# Substitutions in a nanobody directed against the 4-vinyl reductase 4VR

An aspartate on a β-strand, preceded by a run of valines, marked the site examined here on the 4-vinyl reductase 4VR of Methanotorris formicicus. The starting binder, a 124-residue nanobody, met this aspartate with CDR3 and a neighbouring helix with CDR2. All structures, and all verdicts on whether binding rose, fell or held, were computed rather than measured.

Target sequence: MSYIAIKKIKEKGSEITLYEIGYEFGKFLKPKNIRELKTFFRKNNLGILEIESRKPFILKVRECAMCGGLEINEPICYFDAGLLAGALECILNKTVVVDEIKCMGQGYDACYFKIGVVNNNPTISEY

Starting nanobody: QVQLQESGGGLVQAGGSLRLSCAASGRTFSKYNVGWFRQAPGKEREFVATVTAHRGITVYADFVKGRFTLSRDNAKNMVYLQMNSLKPEDTAVYYCGAAPPGASYTNENSYKYWGQGTQVTVSS

Folding the sequences together gives this model.
Amino acid sequence: MSYIAIKKIKEKGSEITLYEIGYEFGKFLKPKNIRELKTFFRKNNLGILEIESRKPFILKVRECAMCGGLEINEPICYFDAGLLAGALECILNKTVVVDEIKCMGQGYDACYFKIGVVNNNPTISEY
Amino acid sequence: QVQLQESGGGLVQAGGSLRLSCAASGRTFSKYNVGWFRQAPGKEREFVATVTAHRGITVYADFVKGRFTLSRDNAKNMVYLQMNSLKPEDTAVYYCGAAPPGASYTNENSYKYWGQGTQVTVSS
């Protein structure tokens, strides 16, 4: 996905689409472990995926291709967040939600993603 | 455009319960992460809970886990925060906010729409 296309998508409120596309892509990759996911990031020039912390579970992406060179006041790496969620669900066999808490576009040294893991499908009251 | 309005705040004794409501108007309410934040006097606004647009996952701040329950009714454009076992330290103005899907749900700067807030006061 080109840098120009990513910038264009984020401008239109397409963030739903980017996260969901990332999520489905991560499910498609079906990595067996985080090591395979790191290799995928490196070989495809998505950045350098590292484990920042295990409790709380935080991953970081250095040299992130999605937000490098931007000047923004909020995290915007929606495709990466979705990709991590879908991939980690395959690795952990549990429901995963991903929250980008820091972004290189904000001026940080990397993009930081907090990983939420739940044992069950989401519960929402429907009426 | 999304417009949000909180209700259900008030005065309650410690150990009591309140249910906050967030009513939304707008075309795409179901497509937003909807979260609750709170702000006590002299303190920064802090994350309380959110329900995600994708898959409806509820996420809670550590300090309220187990006491608060978040639910969402997309048909009525409502989000509810049931607050049980209230403590004096829960005293704050509670705001509901809406963030684009995929945006950070704990970072207040990712929320593009906010209500005016509802006061919750817990007396000892």

Residues are numbered sequentially along each chain, without an antibody numbering scheme. Each variant was built on, and compared with, the best design so far, termed the incumbent. Substitutions always refer to the binder.

## R55Q, I57L and S104L

In CDR2, R55 formed a salt bridge with target E89 and both packed against and hydrogen-bonded to Y23, while I57 lay against V97. In CDR3, S104 touched target P75 and hydrogen-bonded to D99 and the E100 backbone. Against the starting design, predicted binding was far worse. The variant could not be placed reliably on the target. Losing the charge and the hydroxyl may both have mattered, but the substitutions were not separated.

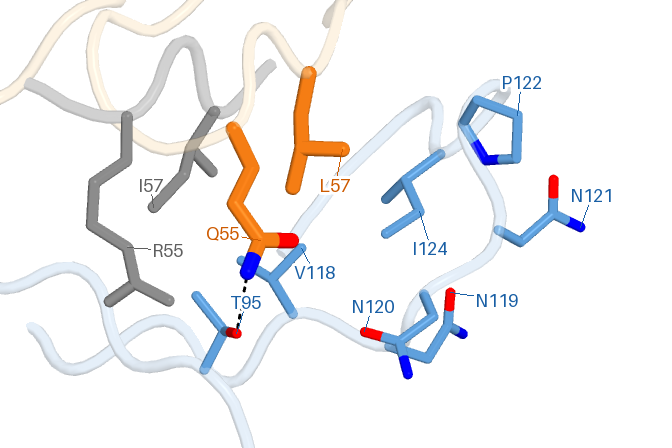
R55Q and I57L are shown near target T95, V118 and I124, with old side chains gray, new ones orange and target residues blue. Throughout, dashed lines are the polar contacts of just the one model drawn; the description keeps to bonds found in a majority of the models.

## H54F

H54 of CDR2 rested on the target helix bearing Y19, E20 and Y23. The prediction for H54F was that binding rose, and it became the incumbent. Phenylalanine kept the same partners, and its larger, less polar ring probably suited the tyrosines better. The pose also shifted: binder P100 reached target Y78 and G102 formed a backbone hydrogen bond with E100, while Y105 and T106 lost hydrogen bonds to D99.

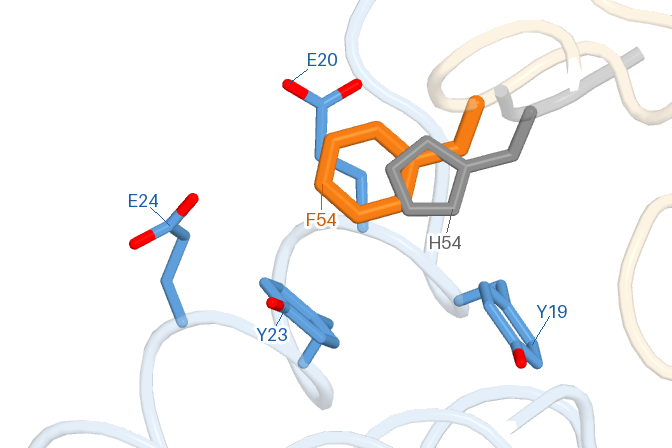
H54F is shown with target Y19, E20, Y23 and E24.

## G56V and A103W

G56 of CDR2 had no steady target contact, and A103 of CDR3 packed against target Y78. Together the substitutions made the nanobody bind far worse in the model. V56 remained out of contact, W103 only grazed target E74 and Y78, and the shifted pose cost binder residues 100–102 several contacts. The indole may have been too bulky, although valine could also have strained CDR2.

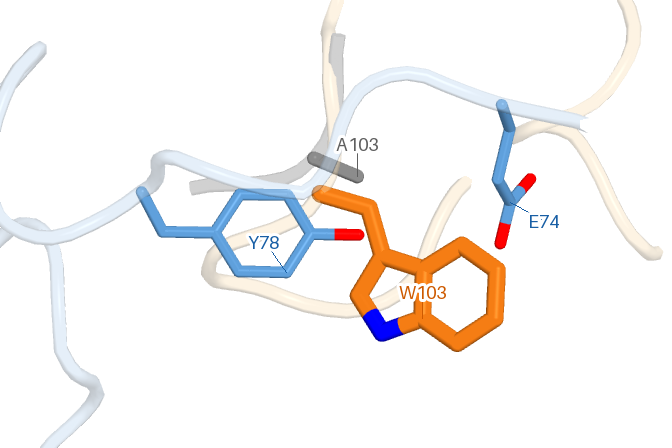
A103W is shown with target E74 and Y78, the old binder being laid onto the new pose.

## A103V

The alanine against target Y78 was next replaced alone. A103V rendered the nanobody a weaker predicted binder. Valine touched both P75 and Y78, but adjacent S104 lost its hydrogen bond to target D99, a loss that new bonds to the E15 and E100 backbones apparently did not offset. Even modest branching seemed to disturb the loop.

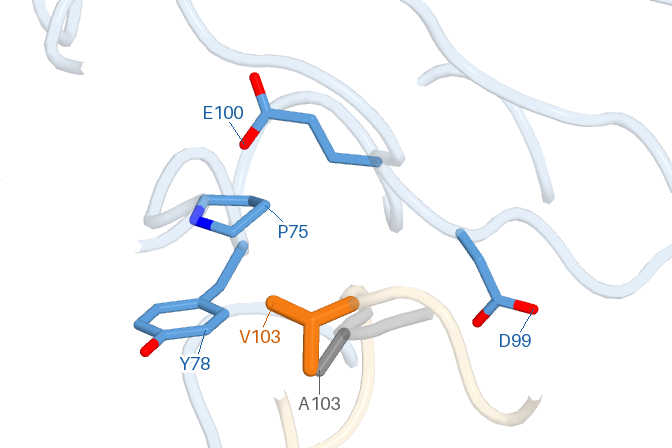
A103V is shown with target P75, Y78, D99 and E100.

## R55I and A103P

This variant replaced the arginine bonded to target Y23 and E89, together with the alanine on Y78. Relative to the incumbent, computed binding was far worse, and no dependable pose emerged. Isoleucine cannot form a salt bridge and proline restricts the backbone, so either could have been responsible.

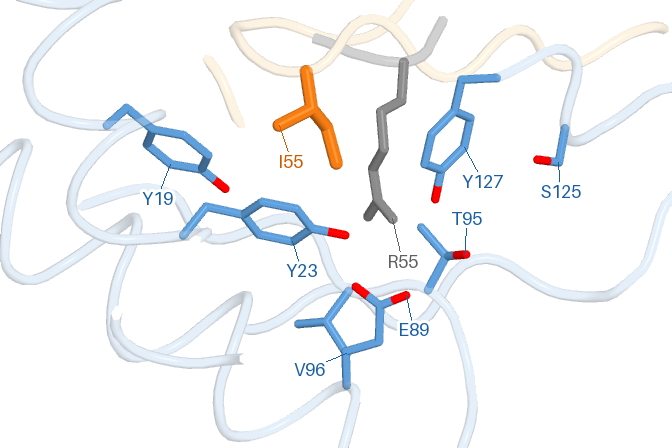
R55I is shown with target residues including Y23, E89 and V96.

## S30Y, G102I and S104L

S30 of CDR1 brushed target E15, G102 shared a backbone hydrogen bond with E100, and S104 hydrogen-bonded to D99. The call for this set was a fall in predicted binding. In a shifted pose, Y30 found no steady partner, I102 packed on target Y19 and Y78, and L104 lay against D99 and K114. Hydrophobic contact had replaced hydrogen bonds to the strand, probably a poor trade beside a carboxylate.

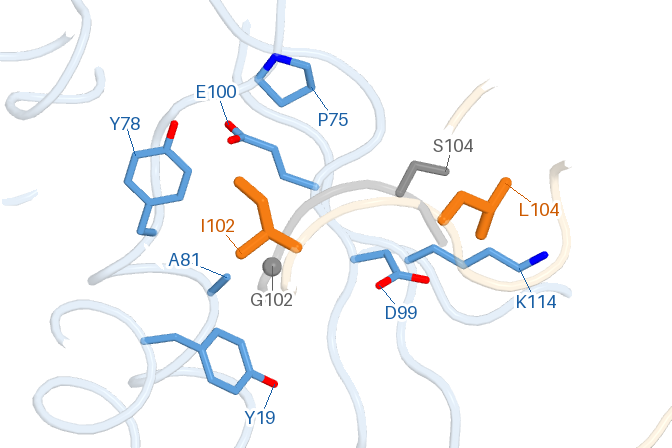
G102I and S104L are shown with target residues including Y19, Y78, D99, E100 and K114.

## K31H, A103N and Y105S

K31 of CDR1 lay against target E15 and T17, A103 against Y78, and Y105 of CDR3 against D99. With these substitutions the nanobody was expected to bind less well. H31 kept only E15, N103 made glancing contacts, and binder P100 left Y78. S105 gained hydrogen bonds to target D99, but these apparently could not compensate for the lost ring and looser packing elsewhere.

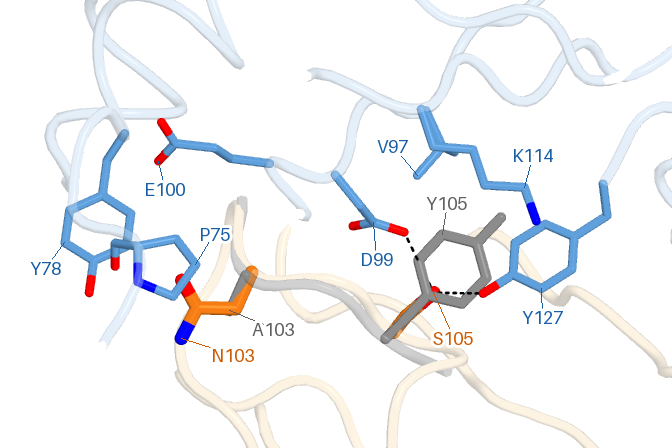
Y105S and A103N are shown with target residues including P75, Y78, V97 and D99.

## V59A

V59 of CDR2 had no steady contact with the target. V59A left predicted affinity about the same and was not retained. Alanine was likewise out of contact, which probably explained the indifference, although binder Y105 regained its backbone hydrogen bond to target D99.

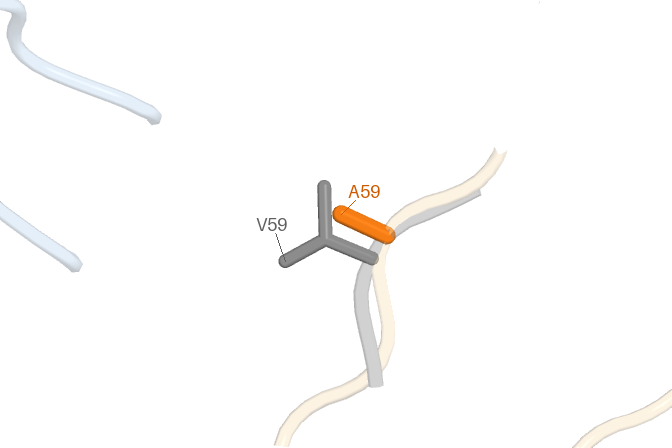
V59A is shown, with no target residue close enough to be drawn.

## P101D and Y105F

P101 of CDR3 packed on target T17 and Y19, and Y105 on D99. Compared with the incumbent, the pair gave better predicted binding and was carried forward. D101 touched and hydrogen-bonded to target T17, despite lying near the like-charged E20. F105 packed against V97, D99 and Y127, with a backbone hydrogen bond to D99.

As the pose shifted, binder V59 reached target Y127, and S104 recovered P75 and the E100 backbone, while binder P100 and G102 lost their contacts. A ring without a hydroxyl may have settled better beside V97, but neither substitution could be credited alone.

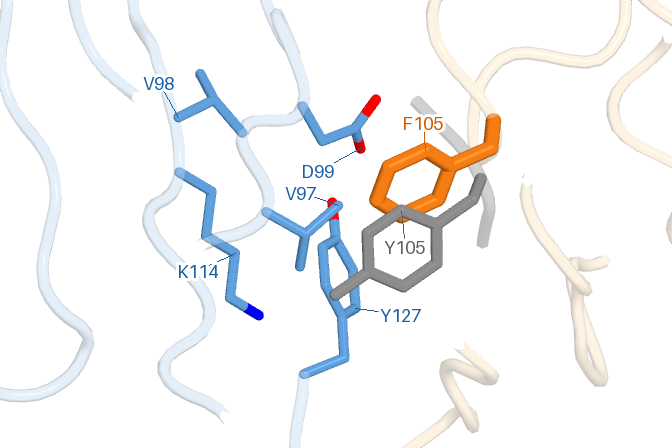
Y105F is shown with target V97, V98, D99, K114 and Y127.

## T58L, A103S and T106S

T58 of CDR2 hydrogen-bonded through its backbone to target S125. In CDR3, A103 lay on Y78, while T106 touched and hydrogen-bonded to D99 and Y127. The computed verdict was that binding increased, and this variant became the incumbent.

L58 packed on target T123 and I124 and paired its backbone with those of T123 and S125, in the manner of a short β-sheet. S103 kept Y78 and S106 kept the bond to D99, although binder D101 lost its bond to T17. The firmer hold on the target's C-terminal tail offered a plausible explanation, but L58 was not tested alone.

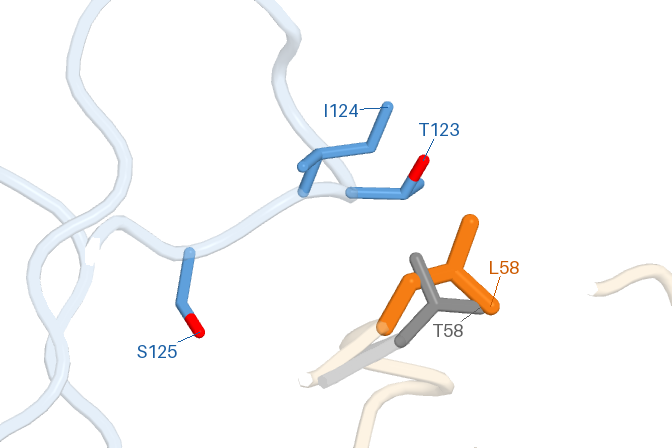
T58L is shown with target T123, I124 and S125.

## V59Y and S110K

V59 now packed against target Y127, and S110 of CDR3 hydrogen-bonded to E74. These substitutions made modelled binding far worse. In an altered pose, Y59 lay against target V97 and G116, while K110 reached P75 and the E100 backbone without pairing with E74. Binder L58 lost its backbone pairing with S125, and Y60 lost I124, suggesting that the larger side chains had dislodged the binder from the tail.

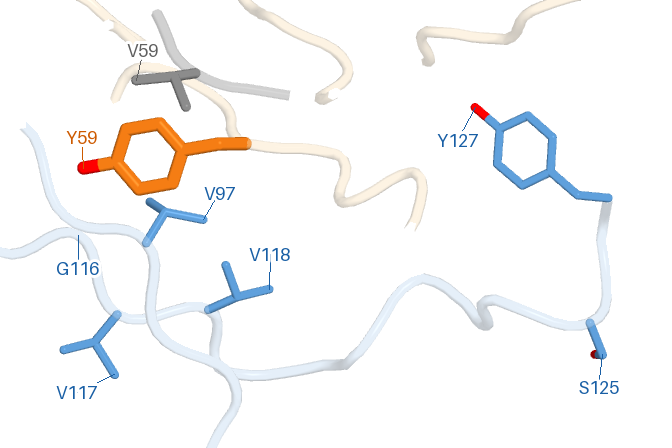
V59Y is shown with target residues including V97, G116, S125 and Y127.

## S110A

Here only the hydroxyl that bonded to target E74 was removed. S110A lowered the nanobody's predicted affinity. Alanine scarcely reached the glutamate and no other contact changed, so the hydrogen bond itself appeared to contribute.

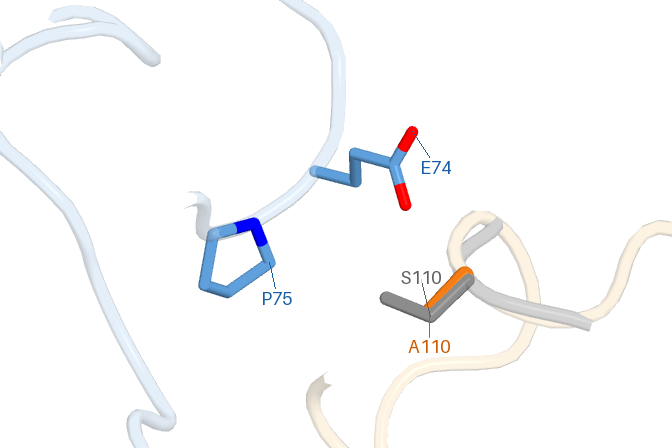
S110A is shown with target E74 and P75.

## F54D, D101N and S104T

F54 covered target Y19, E20 and Y23, D101 touched T17, and S104 engaged P75, D99 and the E100 backbone. Against the incumbent, predicted binding was far worse. D54 retained only marginal contact with the like-charged E20, and T104 lost the serine's hydrogen bonds. N101 touched target I16 and bonded to E20, but binder S110 and K112 both released E74. Weakening the helix and strand contacts together probably outweighed any gain.

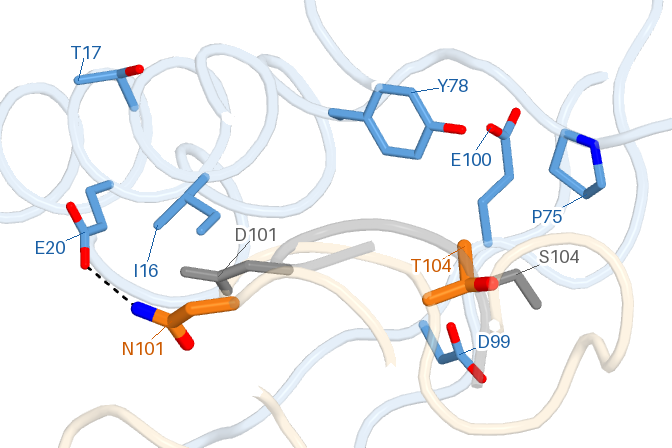
S104T and D101N are shown with target residues including I16, E20, D99 and E100.

## V59I

The valine against target Y127 was lengthened by one carbon. The prediction for V59I was that binding declined. Isoleucine added contact with target V97, but the neighbouring framework residue Y60 lost I124, as it had in the variant containing Y59. Extra bulk here seemed to disturb packing along the tail.

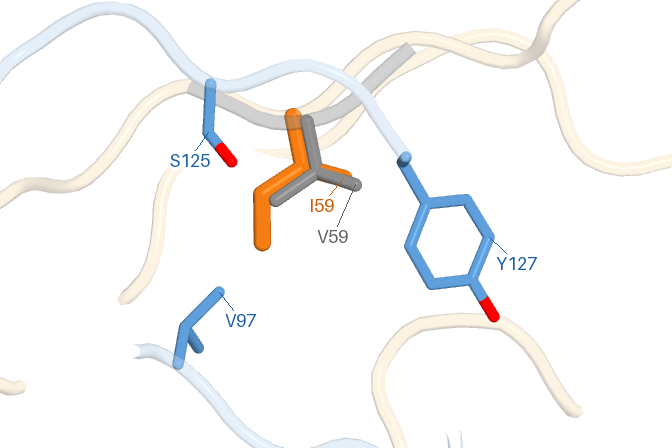
V59I is shown with target V97, S125 and Y127.

## T28S and K31N

In CDR1, T28 had no steady target contact, whereas K31 formed a salt bridge with target E15. The substituted nanobody was predicted to bind no differently, and the incumbent stood. Neither new residue held a steady contact, implying that this peripheral salt bridge contributed little.

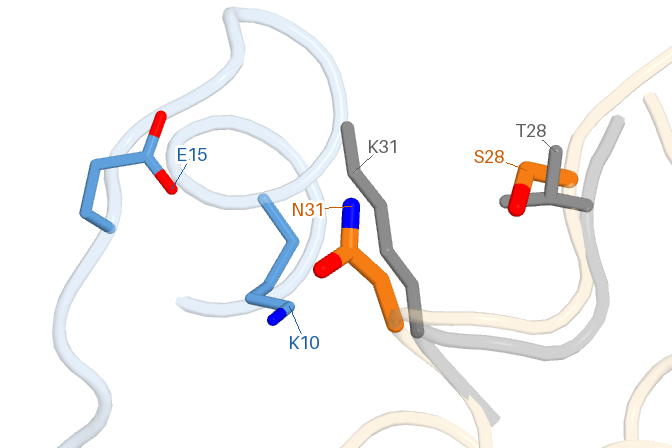
K31N and T28S are shown with target K10 and E15.

## R55L, S104A and S106Y

R55 engaged target Y23 and E89, and both CDR3 serines hydrogen-bonded to D99, with S104 also reaching P75 and E100. The substitutions rendered predicted binding far weaker, and the complex could not be modelled with confidence. Polar anchors in both loops had been replaced at once, so their separate contributions remained unknown.

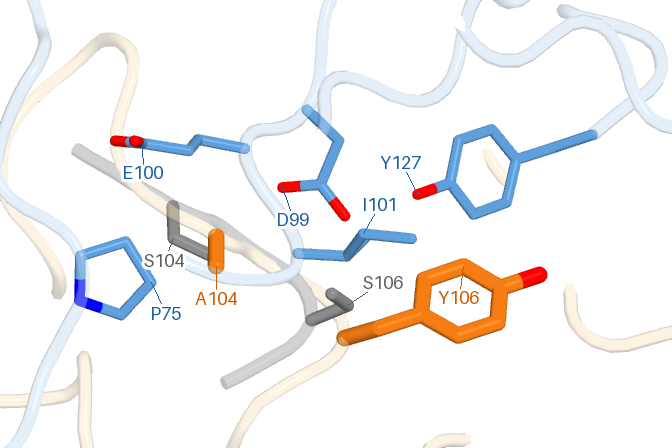
S106Y and S104A are shown with target P75, D99, E100, I101 and Y127.

## The final design and the preferences of the site

The best design carried H54F, T58L, P101D, A103S, Y105F and T106S. It was predicted to bind far better than the starting nanobody, through a confidently modelled interface.

Final nanobody: QVQLQESGGGLVQAGGSLRLSCAASGRTFSKYNVGWFRQAPGKEREFVATVTAFRGILVYADFVKGRFTLSRDNAKNMVYLQMNSLKPEDTAVYYCGAAPDGSSFSNENSYKYWGQGTQVTVSS

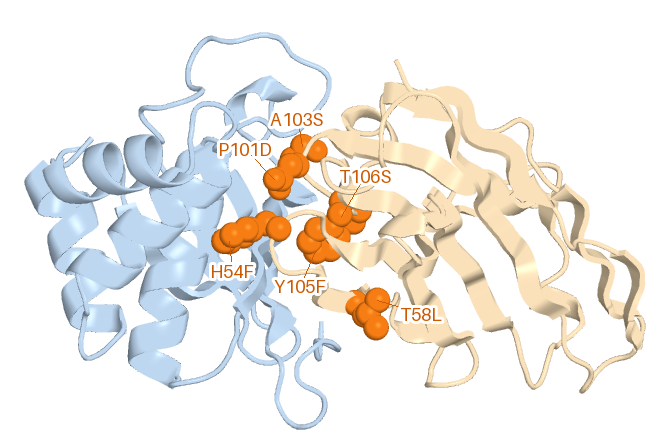
The final complex is shown with the target pale blue, the binder pale orange and side chains differing from the start as orange spheres.

In CDR2, the predictions favored phenylalanine at binder position 54, against target Y19 and Y23, and arginine at 55, paired with E89. Every variant lacking that arginine lost a reliable pose, although each carried other substitutions. Along the target's tail, the favored arrangement combined leucine and backbone pairing at 58, valine at 59 and packing by Y60.

In CDR3, the predictions favored alanine or serine at 103 against target Y78, phenylalanine at 105 beside V97 and Y127, and small hydroxyl side chains at 104 and 106 for D99, with serine specifically at 104. Much of this evidence came from combined substitutions, whereas the value of S110 bonding to target E74 was isolated. The CDR1 salt bridge appeared dispensable. The changes to avoid were added bulk at 59 or 103, an acidic residue at 54, and the exchange of polar partners of target E74, D99 or E89 for hydrophobic side chains.